Scientist: The target is small ribosomal subunit protein eS4 from the Asgard group.

Target sequence: MARRGQRKHLKRLPAPRHWPIKRKEAKFTTRVIPGPHPKEHCLTLAVILREILGYAENMREVKAILSSGQVRVDGVIRKDGRFPVGLMDVLEITTSEERFRLLPKIRGGLKLISIGDAEAKYKLCRIETKTVVKGGKVQLGLHDGRTLLLPEGEKSVDYHTLDTLKVGIPKQKLMKTINLANGAYAVVSRGKNVGIEGKIVEIEKRHGTHASTVTLQDPDGNRFQTALEYVFVVGKTKSEVTLEAEGGSAE

Starting minibinder sequence: MEYTVEELRRMFEEYTRNIREIPLDELLELVRLLARYAPNDPEASQLYKRFFIRYFLEVERREKEAERQ

The predicted pose of the binder on its target:
Amino acid sequence: MARRGQRKHLKRLPAPRHWPIKRKEAKFTTRVIPGPHPKEHCLTLAVILREILGYAENMREVKAILSSGQVRVDGVIRKDGRFPVGLMDVLEITTSEERFRLLPKIRGGLKLISIGDAEAKYKLCRIETKTVVKGGKVQLGLHDGRTLLLPEGEKSVDYHTLDTLKVGIPKQKLMKTINLANGAYAVVSRGKNVGIEGKIVEIEKRHGTHASTVTLQDPDGNRFQTALEYVFVVGKTKSEVTLEAEGGSAE
Amino acid sequence: MEYTVEELRRMFEEYTRNIREIPLDELLELVRLLARYAPNDPEASQLYKRFFIRYFLEVERREKEAERQ
């Protein structure tokens, strides 16, 4: 199974099915834990600066970098090395004018891909929950813990869980919706196929004890299948974010 | 203007040796210059990483000194 550290969110499958699609602590599998990202699916700023980027050798150096106010996550200055940075987040180091997006890495974990200034002004967010709130308005809960109230004039029926929103940052302006549908381009965010991208060719929704699946076709034409919940749609036909760095991402 | 890696190394050494005497905006210019070359040259990448943290430590040192005044 993709997730090993804690066995919390898992999901879904096992049992009874009591009713939900979930099970653990239950009722929270339909609503991602509030906050930027669940701990098991993120990297801290300290880990990013020390181990991934190699810009700091110890925590004193991490603090010197962060206290300067020159590091932003999704456009917001963050000064705590324990701050979680997760899937689709944008990391910016303003002193050096470096900008990165966090994306799934083959065989697990997250990688940083360098991105341009225009791309750094938005992120993709997958809809995880859809809830009616006061006044009959609809609120969307997103994979990274943010919430978004549907603007007036938008129809709730046009927004589904597992669709992806293109959202401006830091102000959270809804820019575009990308539906989970055949022909859409996606990346696998968890599971055995994590980090692989491809075009959706078939979606098989199931009920009961059977997990829903998606068949993807990678750029080489190979098809593979993964759980529906592990699919992160990134474009209607082409990705709205850079998935592969030109000339190497890790370097 | 393009720089060779040798020129970047000389600038790194000069700025490191004199870091306390160089204005912060000039130190920042070197940070940004090295950052531009770092993706495409392993040596420039190492110079960048080494200078990057020295810049932040020097900023912190100057701020603490100013606060004691």
């Amino acid at each position: 199974m993709a997730r090993r550290g804690q066995r919390k969110h898992l999901k879904r499958l096992p049992a009874p099915r009591h009713w939900p699609i979930k099970r653990k602590e239950a009722k929270f599998t339909t609503r991602v834990i509030p906050g930027p990202h669940p701990k098991e699916h993120c990297l801290t700023l300290a880990v990013i600066l020390r181990e991934i980027l190699g810009y700091a050798e110890n925590m004193r150096e991490v603090k010197a970098i962060l206290s300067s106010g020159q590091v932003r996550v999704d456009g917001v200055i963050r000064k705590d090395g324990r701050f979680p940075v997760g899937l689709m987040d944008v990391l910016e180091i303003t002193t050096s004018e470096e900008r990165f997006r966090l994306l799934p890495k083959i065989r697990g974990g997250l990688k940083l891909i360098s991105i341009g200034d225009a791309e750094a002004k938005y992120k993709l967010c997958r809809i995880e929950t859809k809830t009616v709130v006061k006044g009959g308005k609809v609120q969307l809960g997103l994979h990274d813990g943010r919430t978004l109230l549907l603007p007036e004039g938008e129809k709730s029926v046009d927004y589904h869980t597992l669709d992806t929103l293109k959202v401006g940052i830091p102000k959270q302006k809804l820019m575009k919706t990308i539906n989970l549908a055949n022909g859409a381009y996606a990346v696998v965010s968890r599971g055995k196929n994590v980090g692989i991208e491809g075009k959706i060719v078939e979606i098989e929704k199931r009920h009961g004890t059977h997990a829903s699946t998606v068949t993807l076709q990678d750029p080489d034409g190979n098809r593979f299948q993964t759980a529906l919940e592990y699919v992160f749609v990134v474009g209607k036909t082409k990705s709205e974010v850079t998935l592969e760095a030109e000339g190497g991402s890790a370097e | 203007m393009e720089y060779t890696v040798e020129e970047l190394r000389r600038m790194f050494e000069e700025y490191t040796r004199n870091i306390r005497e160089i204005p912060l905006d000039e130190l920042l210019e070197l940070v940004r210059l090295l950052a531009r070359y770092a993706p495409n040259d392993p040596e420039a990448s190492q110079l960048y990483k080494r200078f990057f943290i020295r810049y932040f430590l020097e900023v912190e040192r100057r701020e603490k000194e100013a606060e004691r005044q």

Colleague: Nothing here is measured; the structures and outcomes all come from computational prediction.

Scientist: True or false: changing the binder's Lys49 to Arg strengthens binding.

Colleague: False; predicted binding gets weaker, so the starting design remains our baseline. Lys49, in the binder's third helix, rests against target Tyr55, and Arg does the same. Both the charge and the contact survive, so the contacts don't explain the loss.

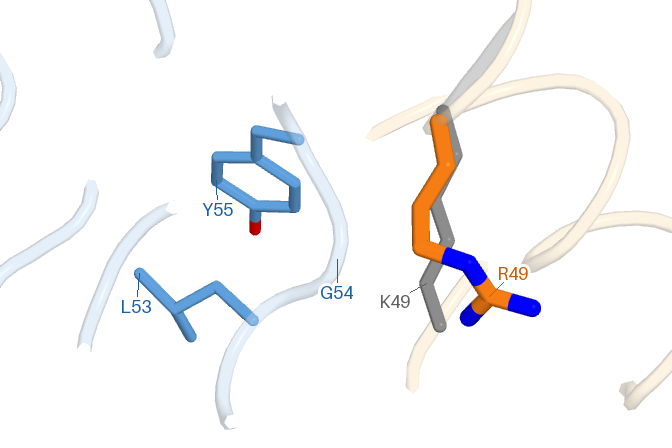
Binder Lys49 to Arg beside target Leu53, Gly54 and Tyr55, with the old side chain gray, the new one orange and target residues blue. Dashes in these pictures mark polar contacts in a single prediction; a bond that most other predictions lack is treated as absent in the text.

Scientist: Does the Phe52 to Val mutant show enhanced affinity over the baseline?

Colleague: No, predicted affinity is greatly diminished. Phe52, also in the third helix, lies against target Tyr55, Ile65 and Ile93, whereas Val meets target Ser96 instead. The binder shifts, forming salt bridges to target Glu57 and Glu61 but losing its Arg32 hydrogen bonds to the target backbone. Val is probably too small to fill that hydrophobic patch.

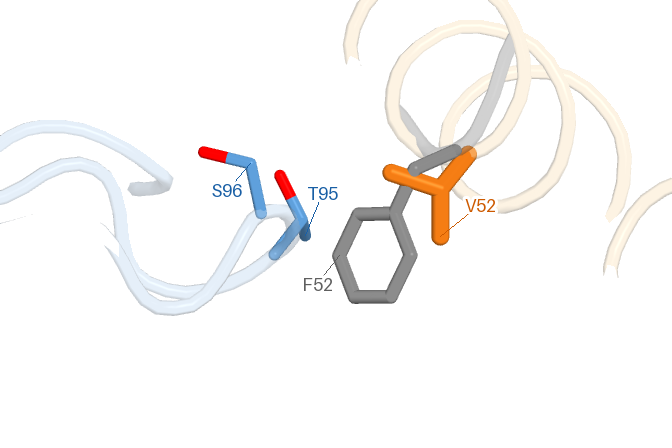
Binder Phe52 to Val near target Thr95 and Ser96, with the old binder overlaid on the new pose.

Scientist: Is Lys49 to Gln a gain-of-affinity change?

Colleague: No, it sharply reduces predicted affinity. Lys49 lies along target Tyr55, but the Gln mutant has no reliable placement on the target. Losing the positive charge may matter, though Arg also falls short, so the shape of Lys probably counts too.

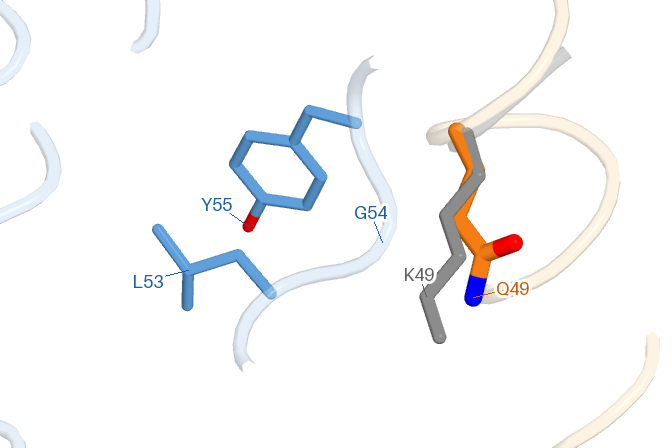
Binder Lys49 to Gln, overlaid on the earlier pose, with target Leu53, Gly54 and Tyr55.

Scientist: Should the mutant combining Phe12 to Gln and Asp41 to Ser bind worse than the baseline?

Colleague: No, it is predicted to bind better, and both changes enter the baseline. Position 12 is in the binder's first helix and 41 is in a loop; neither touches the target consistently, before or after. Binder Lys49 gains a hydrogen bond to the backbone of target Leu53. The effect seems indirect, and neither change can be credited alone.

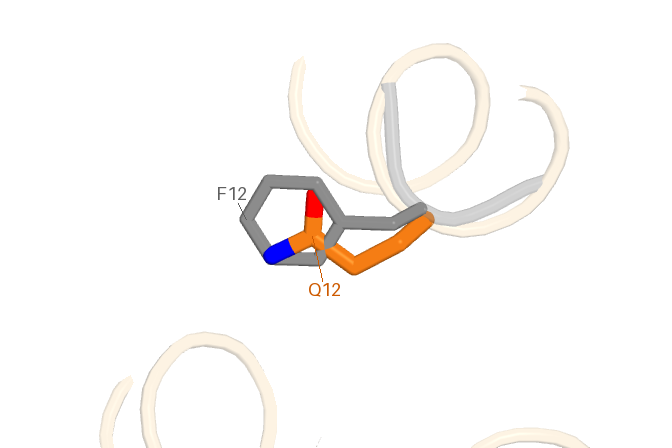
Binder Phe12 to Gln, with the old binder overlaid on the new pose and no target residue close enough to draw.

Scientist: Describe how the mutant with Val31 to Ile and Ile53 to Leu binds compared with that new baseline.

Colleague: It is predicted to bind far more weakly. Position 31, in the second helix, touches target Ser96 either way. In the third helix, Ile53 meets target Glu61 and Ile65, while Leu keeps only Glu61, and the binder moves. Different branching may spoil the fit against Ile65, but either change could be responsible.

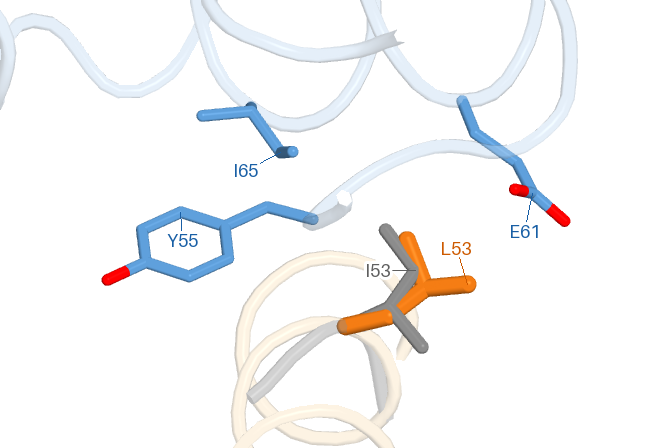
Binder Ile53 to Leu near target Tyr55, Glu61 and Ile65, with the old binder overlaid on the new pose.

Scientist: True or false: Phe56 to Ser strengthens binding.

Colleague: False; modelled binding gets much weaker. From the third helix, Phe56 spans target Ile65, Ser68, Gln70 and Thr95. Ser touches target Ala64 and Ile65 and hydrogen-bonds to Gln70 as the binder repositions. That small polar group apparently cannot replace the ring's broad surface.

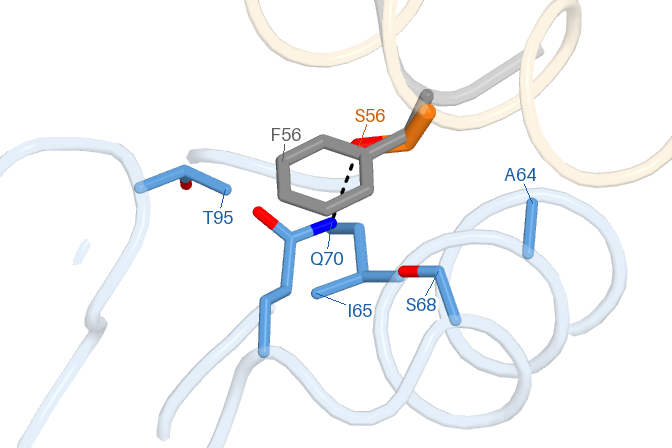
Binder Phe56 to Ser with target Ala64, Ile65, Ser68, Gln70 and Thr95.

Scientist: Does pairing Ala35 to Pro with Tyr48 to Phe enhance affinity?

Colleague: No, computed affinity is much diminished, and no dependable binding pose emerges. Ala35, in the second helix, only grazes target Ser96. Tyr48, in the third, contacts target Tyr55 and hydrogen-bonds to target Ser96 and Glu98. Phe lacks the hydroxyl for such bonds, and Pro tends to disrupt helices, so both are plausible causes.

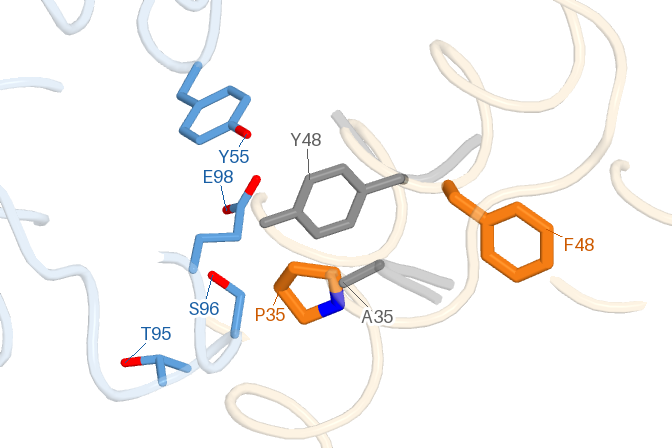
Binder Tyr48 to Phe and Ala35 to Pro, overlaid on the earlier pose, with target Tyr55, Thr95, Ser96 and Glu98.

Scientist: Is Leu28 to Ala a gain-of-affinity change?

Colleague: Yes, predicted affinity improves, and Ala28 joins the baseline. Leu28, in the second helix, presses against target Thr95, which Ala only brushes. Binder Val31 now reaches Thr95, binder Arg32 meets target Ser96, and binder Tyr55 hydrogen-bonds to target Gln70. In exchange, Arg32 loses its bond to the backbone of target Thr94, and binder Phe56 leaves Thr95. The smaller side chain may let its neighbours settle more favorably.

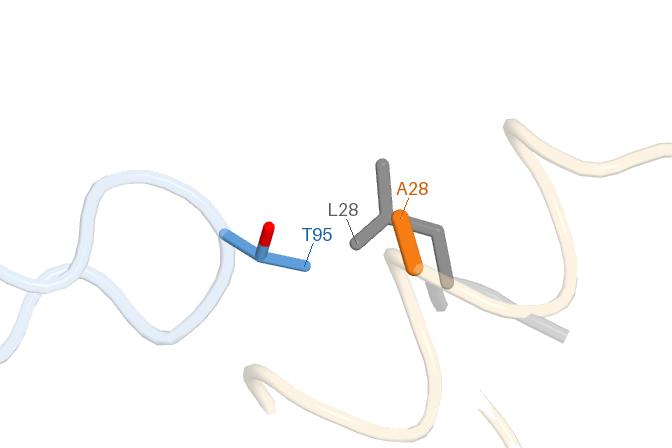
Binder Leu28 to Ala beside target Thr95.

Scientist: To decide what to keep, should we expect the binder's Tyr55 to Phe mutant to bind worse than this baseline?

Colleague: Yes, it is predicted to be far worse. This third-helix ring still touches target Thr95, but without the hydroxyl its hydrogen bond to target Gln70 disappears. The binder shifts, and its Glu60 leaves target Ala64. That suggests the bond helps hold the helix in position.

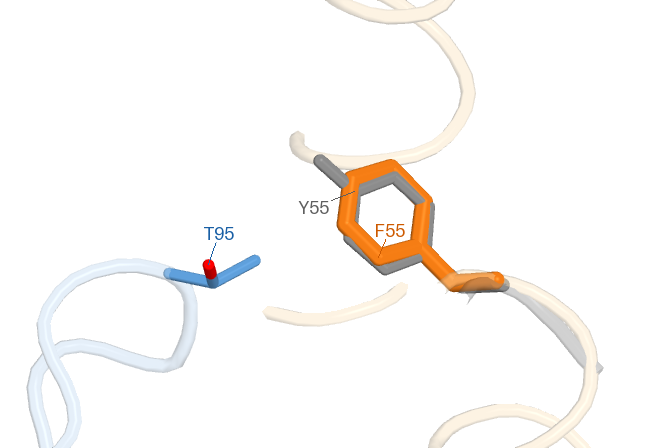
Binder Tyr55 to Phe beside target Thr95, with the old binder overlaid on the new pose.

Scientist: How does the Phe56 to Leu mutant bind compared with the baseline?

Colleague: Much more weakly, by prediction. Phe56 covers target Ile65, Ser68 and Gln70; Leu keeps Ile65 and picks up target Ala64. The binder moves, its Arg50 pairing with target Glu57 while its Val31 loses target Thr95 and Ser96. Since Ser also does poorly, the site seems to need the large flat ring, with hydrophobicity alone insufficient.

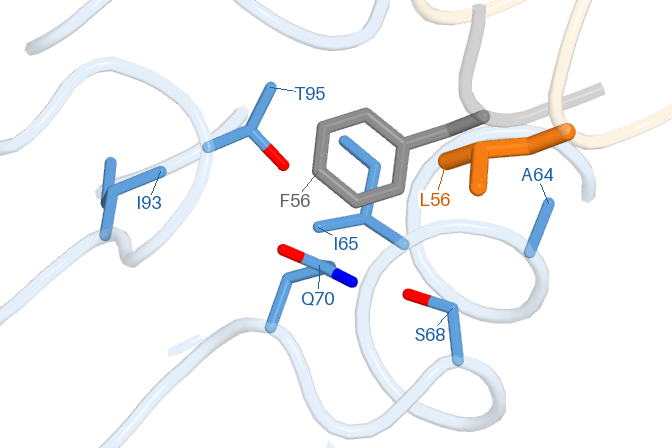
Binder Phe56 to Leu with target Ala64, Ile65, Ser68, Gln70, Ile93 and Thr95.

Scientist: True or false: Arg32 to Lys together with Glu60 to Asp strengthens binding.

Colleague: False; predicted binding is essentially unchanged, and the baseline stays. In the second helix, Arg32 touches target Ser96 and Glu97; Lys gives up Ser96 but forms a salt bridge with Glu97. In the third helix, the shorter Asp60 still touches target Ala64 but loses the salt bridge to target Arg60. Both changes may be mild, or they may cancel.

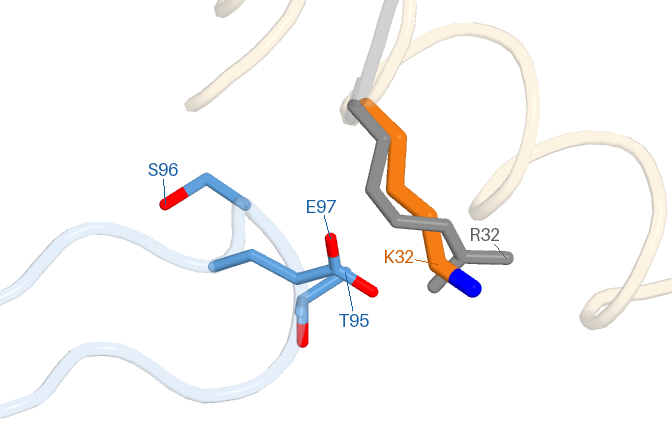
Binder Arg32 to Lys with target Thr95, Ser96 and Glu97.

Scientist: Does the Arg32 to Glu mutant show enhanced affinity?

Colleague: No, expected affinity drops steeply. Arg32 sits against target Ser96 and Glu97, whereas the Glu mutant cannot be placed with confidence. Reversing the charge would put an acid beside target Glu97, so repulsion is a likely reason.

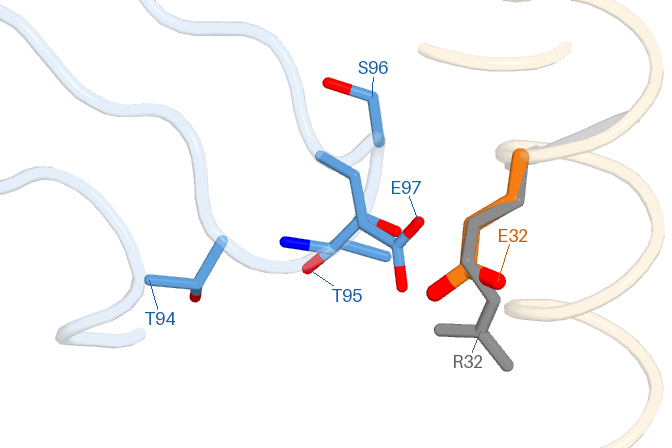
Binder Arg32 to Glu, overlaid on the earlier pose, with target Thr94, Thr95, Ser96 and Glu97.

Scientist: Is Arg32 to Gly with Phe56 to Met a gain-of-affinity combination?

Colleague: No, it greatly reduces modelled affinity and leaves the pose uncertain. Gly removes the side chain that meets target Ser96 and Glu97, and may loosen the helix. Met puts a flexible chain where the ring covers target Ile65, Ser68 and Gln70. Their contributions can't be separated.

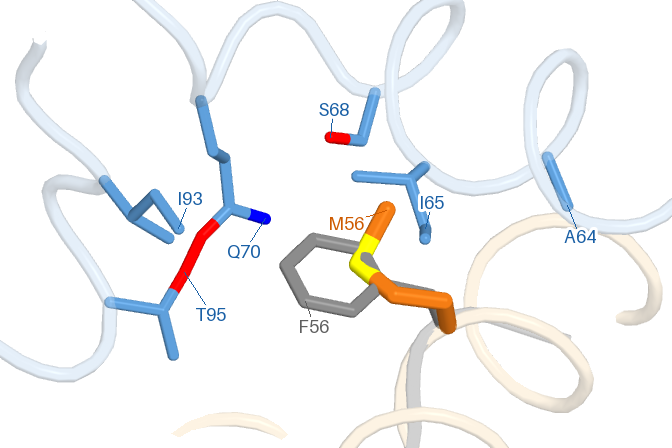
Binder Phe56 to Met, overlaid on the earlier pose, with target residues including Ile65, Ser68 and Gln70.

Scientist: Should the Phe52 to Met mutant bind worse than the baseline?

Colleague: Yes, far worse in the prediction. Phe52 nestles among target Tyr55, Ile65 and Ile93, but with Met there is no trustworthy arrangement to inspect. Met and Val are both hydrophobic and both lose badly, which suggests this patch favors the bulk and rigidity of the ring.

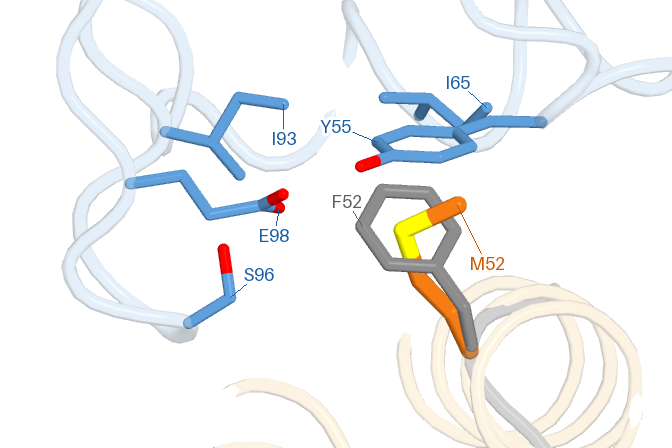
Binder Phe52 to Met, overlaid on the earlier pose, with target residues including Tyr55, Ile65 and Ile93.

Scientist: Describe how the mutant with Arg32 to Ala and Phe52 to Tyr compares.

Colleague: It is expected to bind far more weakly, and its position on the target is unresolved. Ala removes the positive charge near target Glu97. Tyr keeps the ring but brings a hydroxyl toward target Ile65 and Ile93, where it might be crowded or lack a partner. Either change could account for the loss.

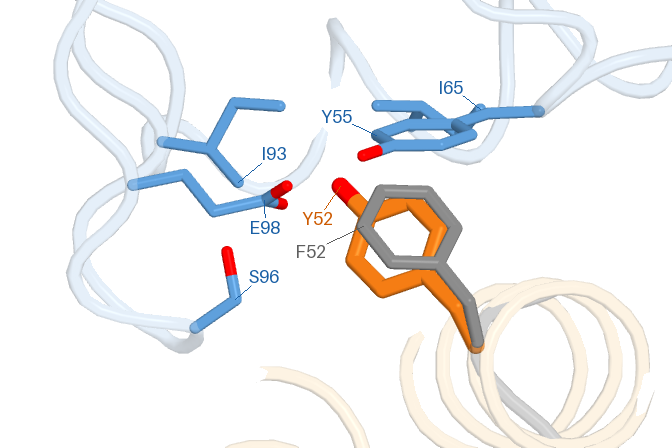
Binder Phe52 to Tyr, overlaid on the earlier pose, with target residues including Tyr55, Ile65 and Ile93.

Scientist: True or false: Tyr48 to Asp plus Phe52 to Val strengthens binding.

Colleague: False; computed binding gets much weaker. Asp48 makes no lasting contact, giving up the hydrogen bonds to target Ser96 and Glu98, and Val52 retains only target Tyr55. A new salt bridge from binder Arg50 to target Glu57 evidently doesn't compensate. Val52 alone is already damaging in the starting design, so the share due to Asp48 is unclear.

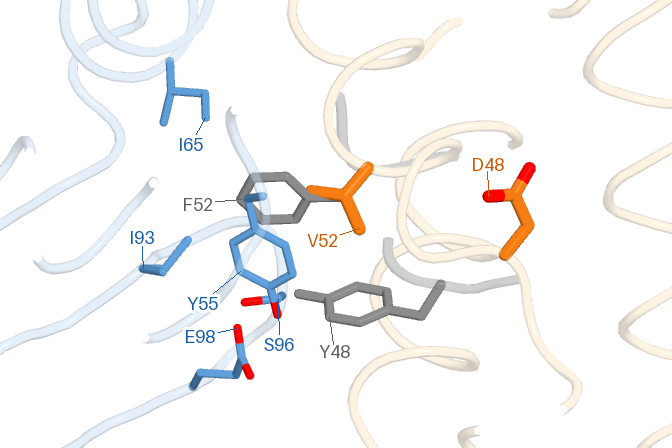
Binder Phe52 to Val and Tyr48 to Asp with target Tyr55, Ile65, Ile93, Ser96 and Glu98.

Scientist: Does combining Tyr48 to Lys and Phe52 to His enhance affinity?

Colleague: No, predicted affinity is greatly diminished, with no convincing pose. Lys could in principle pair with target Glu98, but lacks the ring that Tyr48 sets against target Tyr55. His is smaller and more polar than Phe, probably a poor match for target Ile65 and Ile93. Neither change is isolated here.

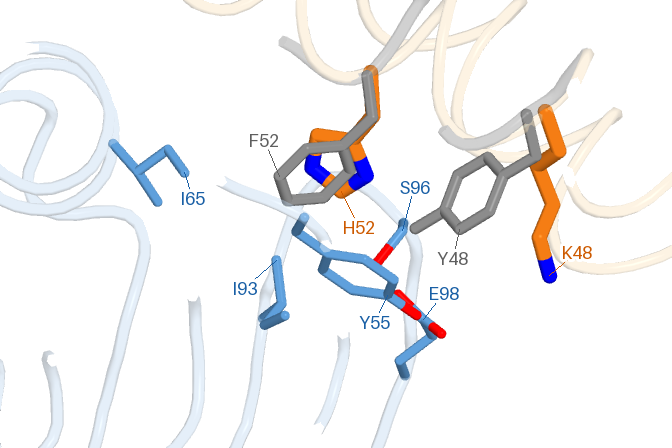
Binder Phe52 to His and Tyr48 to Lys, overlaid on the earlier pose, with target Tyr55, Ile65, Ile93, Ser96 and Glu98.

Scientist: Is Ala35 to Leu a gain-of-affinity change?

Colleague: No, it cuts predicted affinity severely. Ala35 just skims target Ser96, and the Leu mutant has no reliable docking position. A light contact need not mean spare room: the larger side chain may crowd the target or the binder's own neighbouring residues.

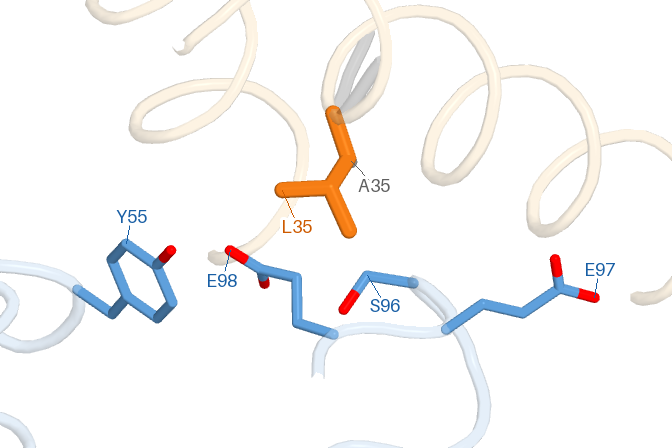
Binder Ala35 to Leu, overlaid on the earlier pose, with target Tyr55, Ser96, Glu97 and Glu98.

Scientist: Which design comes out best overall?

Colleague: The one carrying Phe12 to Gln, Leu28 to Ala and Asp41 to Ser. It is predicted to bind far better than the start, with a confidently modelled interface.

Final sequence: MEYTVEELRRMQEEYTRNIREIPLDELAELVRLLARYAPNSPEASQLYKRFFIRYFLEVERREKEAERQ

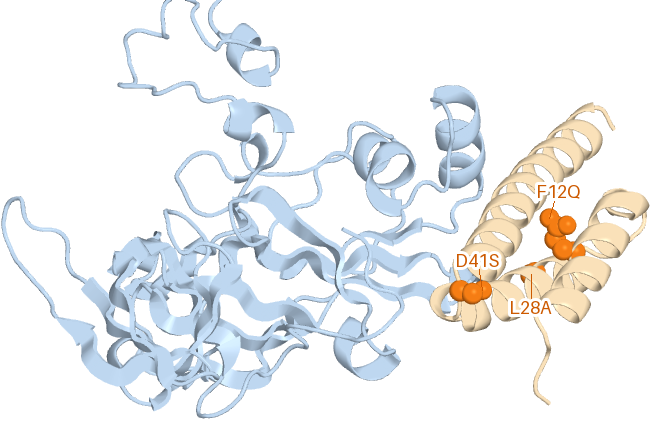
The whole final complex, with the target pale blue, the binder pale orange and side chains that differ from the start as orange spheres.

Scientist: What does this target want from a binder?

Colleague: The predictions favor an aromatic face on the binder's third helix. Phe52 fills the patch formed by target Tyr55, Ile65 and Ile93, and Phe56 covers target Ile65, Ser68 and Gln70. Binder Tyr55 supplies a hydroxyl for target Gln70, and Lys49 reaches the backbone of target Leu53. Binder Tyr48 bonds to target Ser96 and Glu98, and binder Ile53 meets target Glu61 and Ile65, though these positions are only changed alongside others.

On the second helix, they favor small residues at 28 and 35, and a positive side chain at 32 near target Glu97. Away from the interface, they favor binder Gln12 and Ser41 as a pair.

They argue against an acid at binder position 32, bulk at 35, Arg or Gln at 49, losing the hydroxyl at 55, and trading the rings at 52 or 56 for smaller or more flexible side chains, even when new salt bridges appear elsewhere.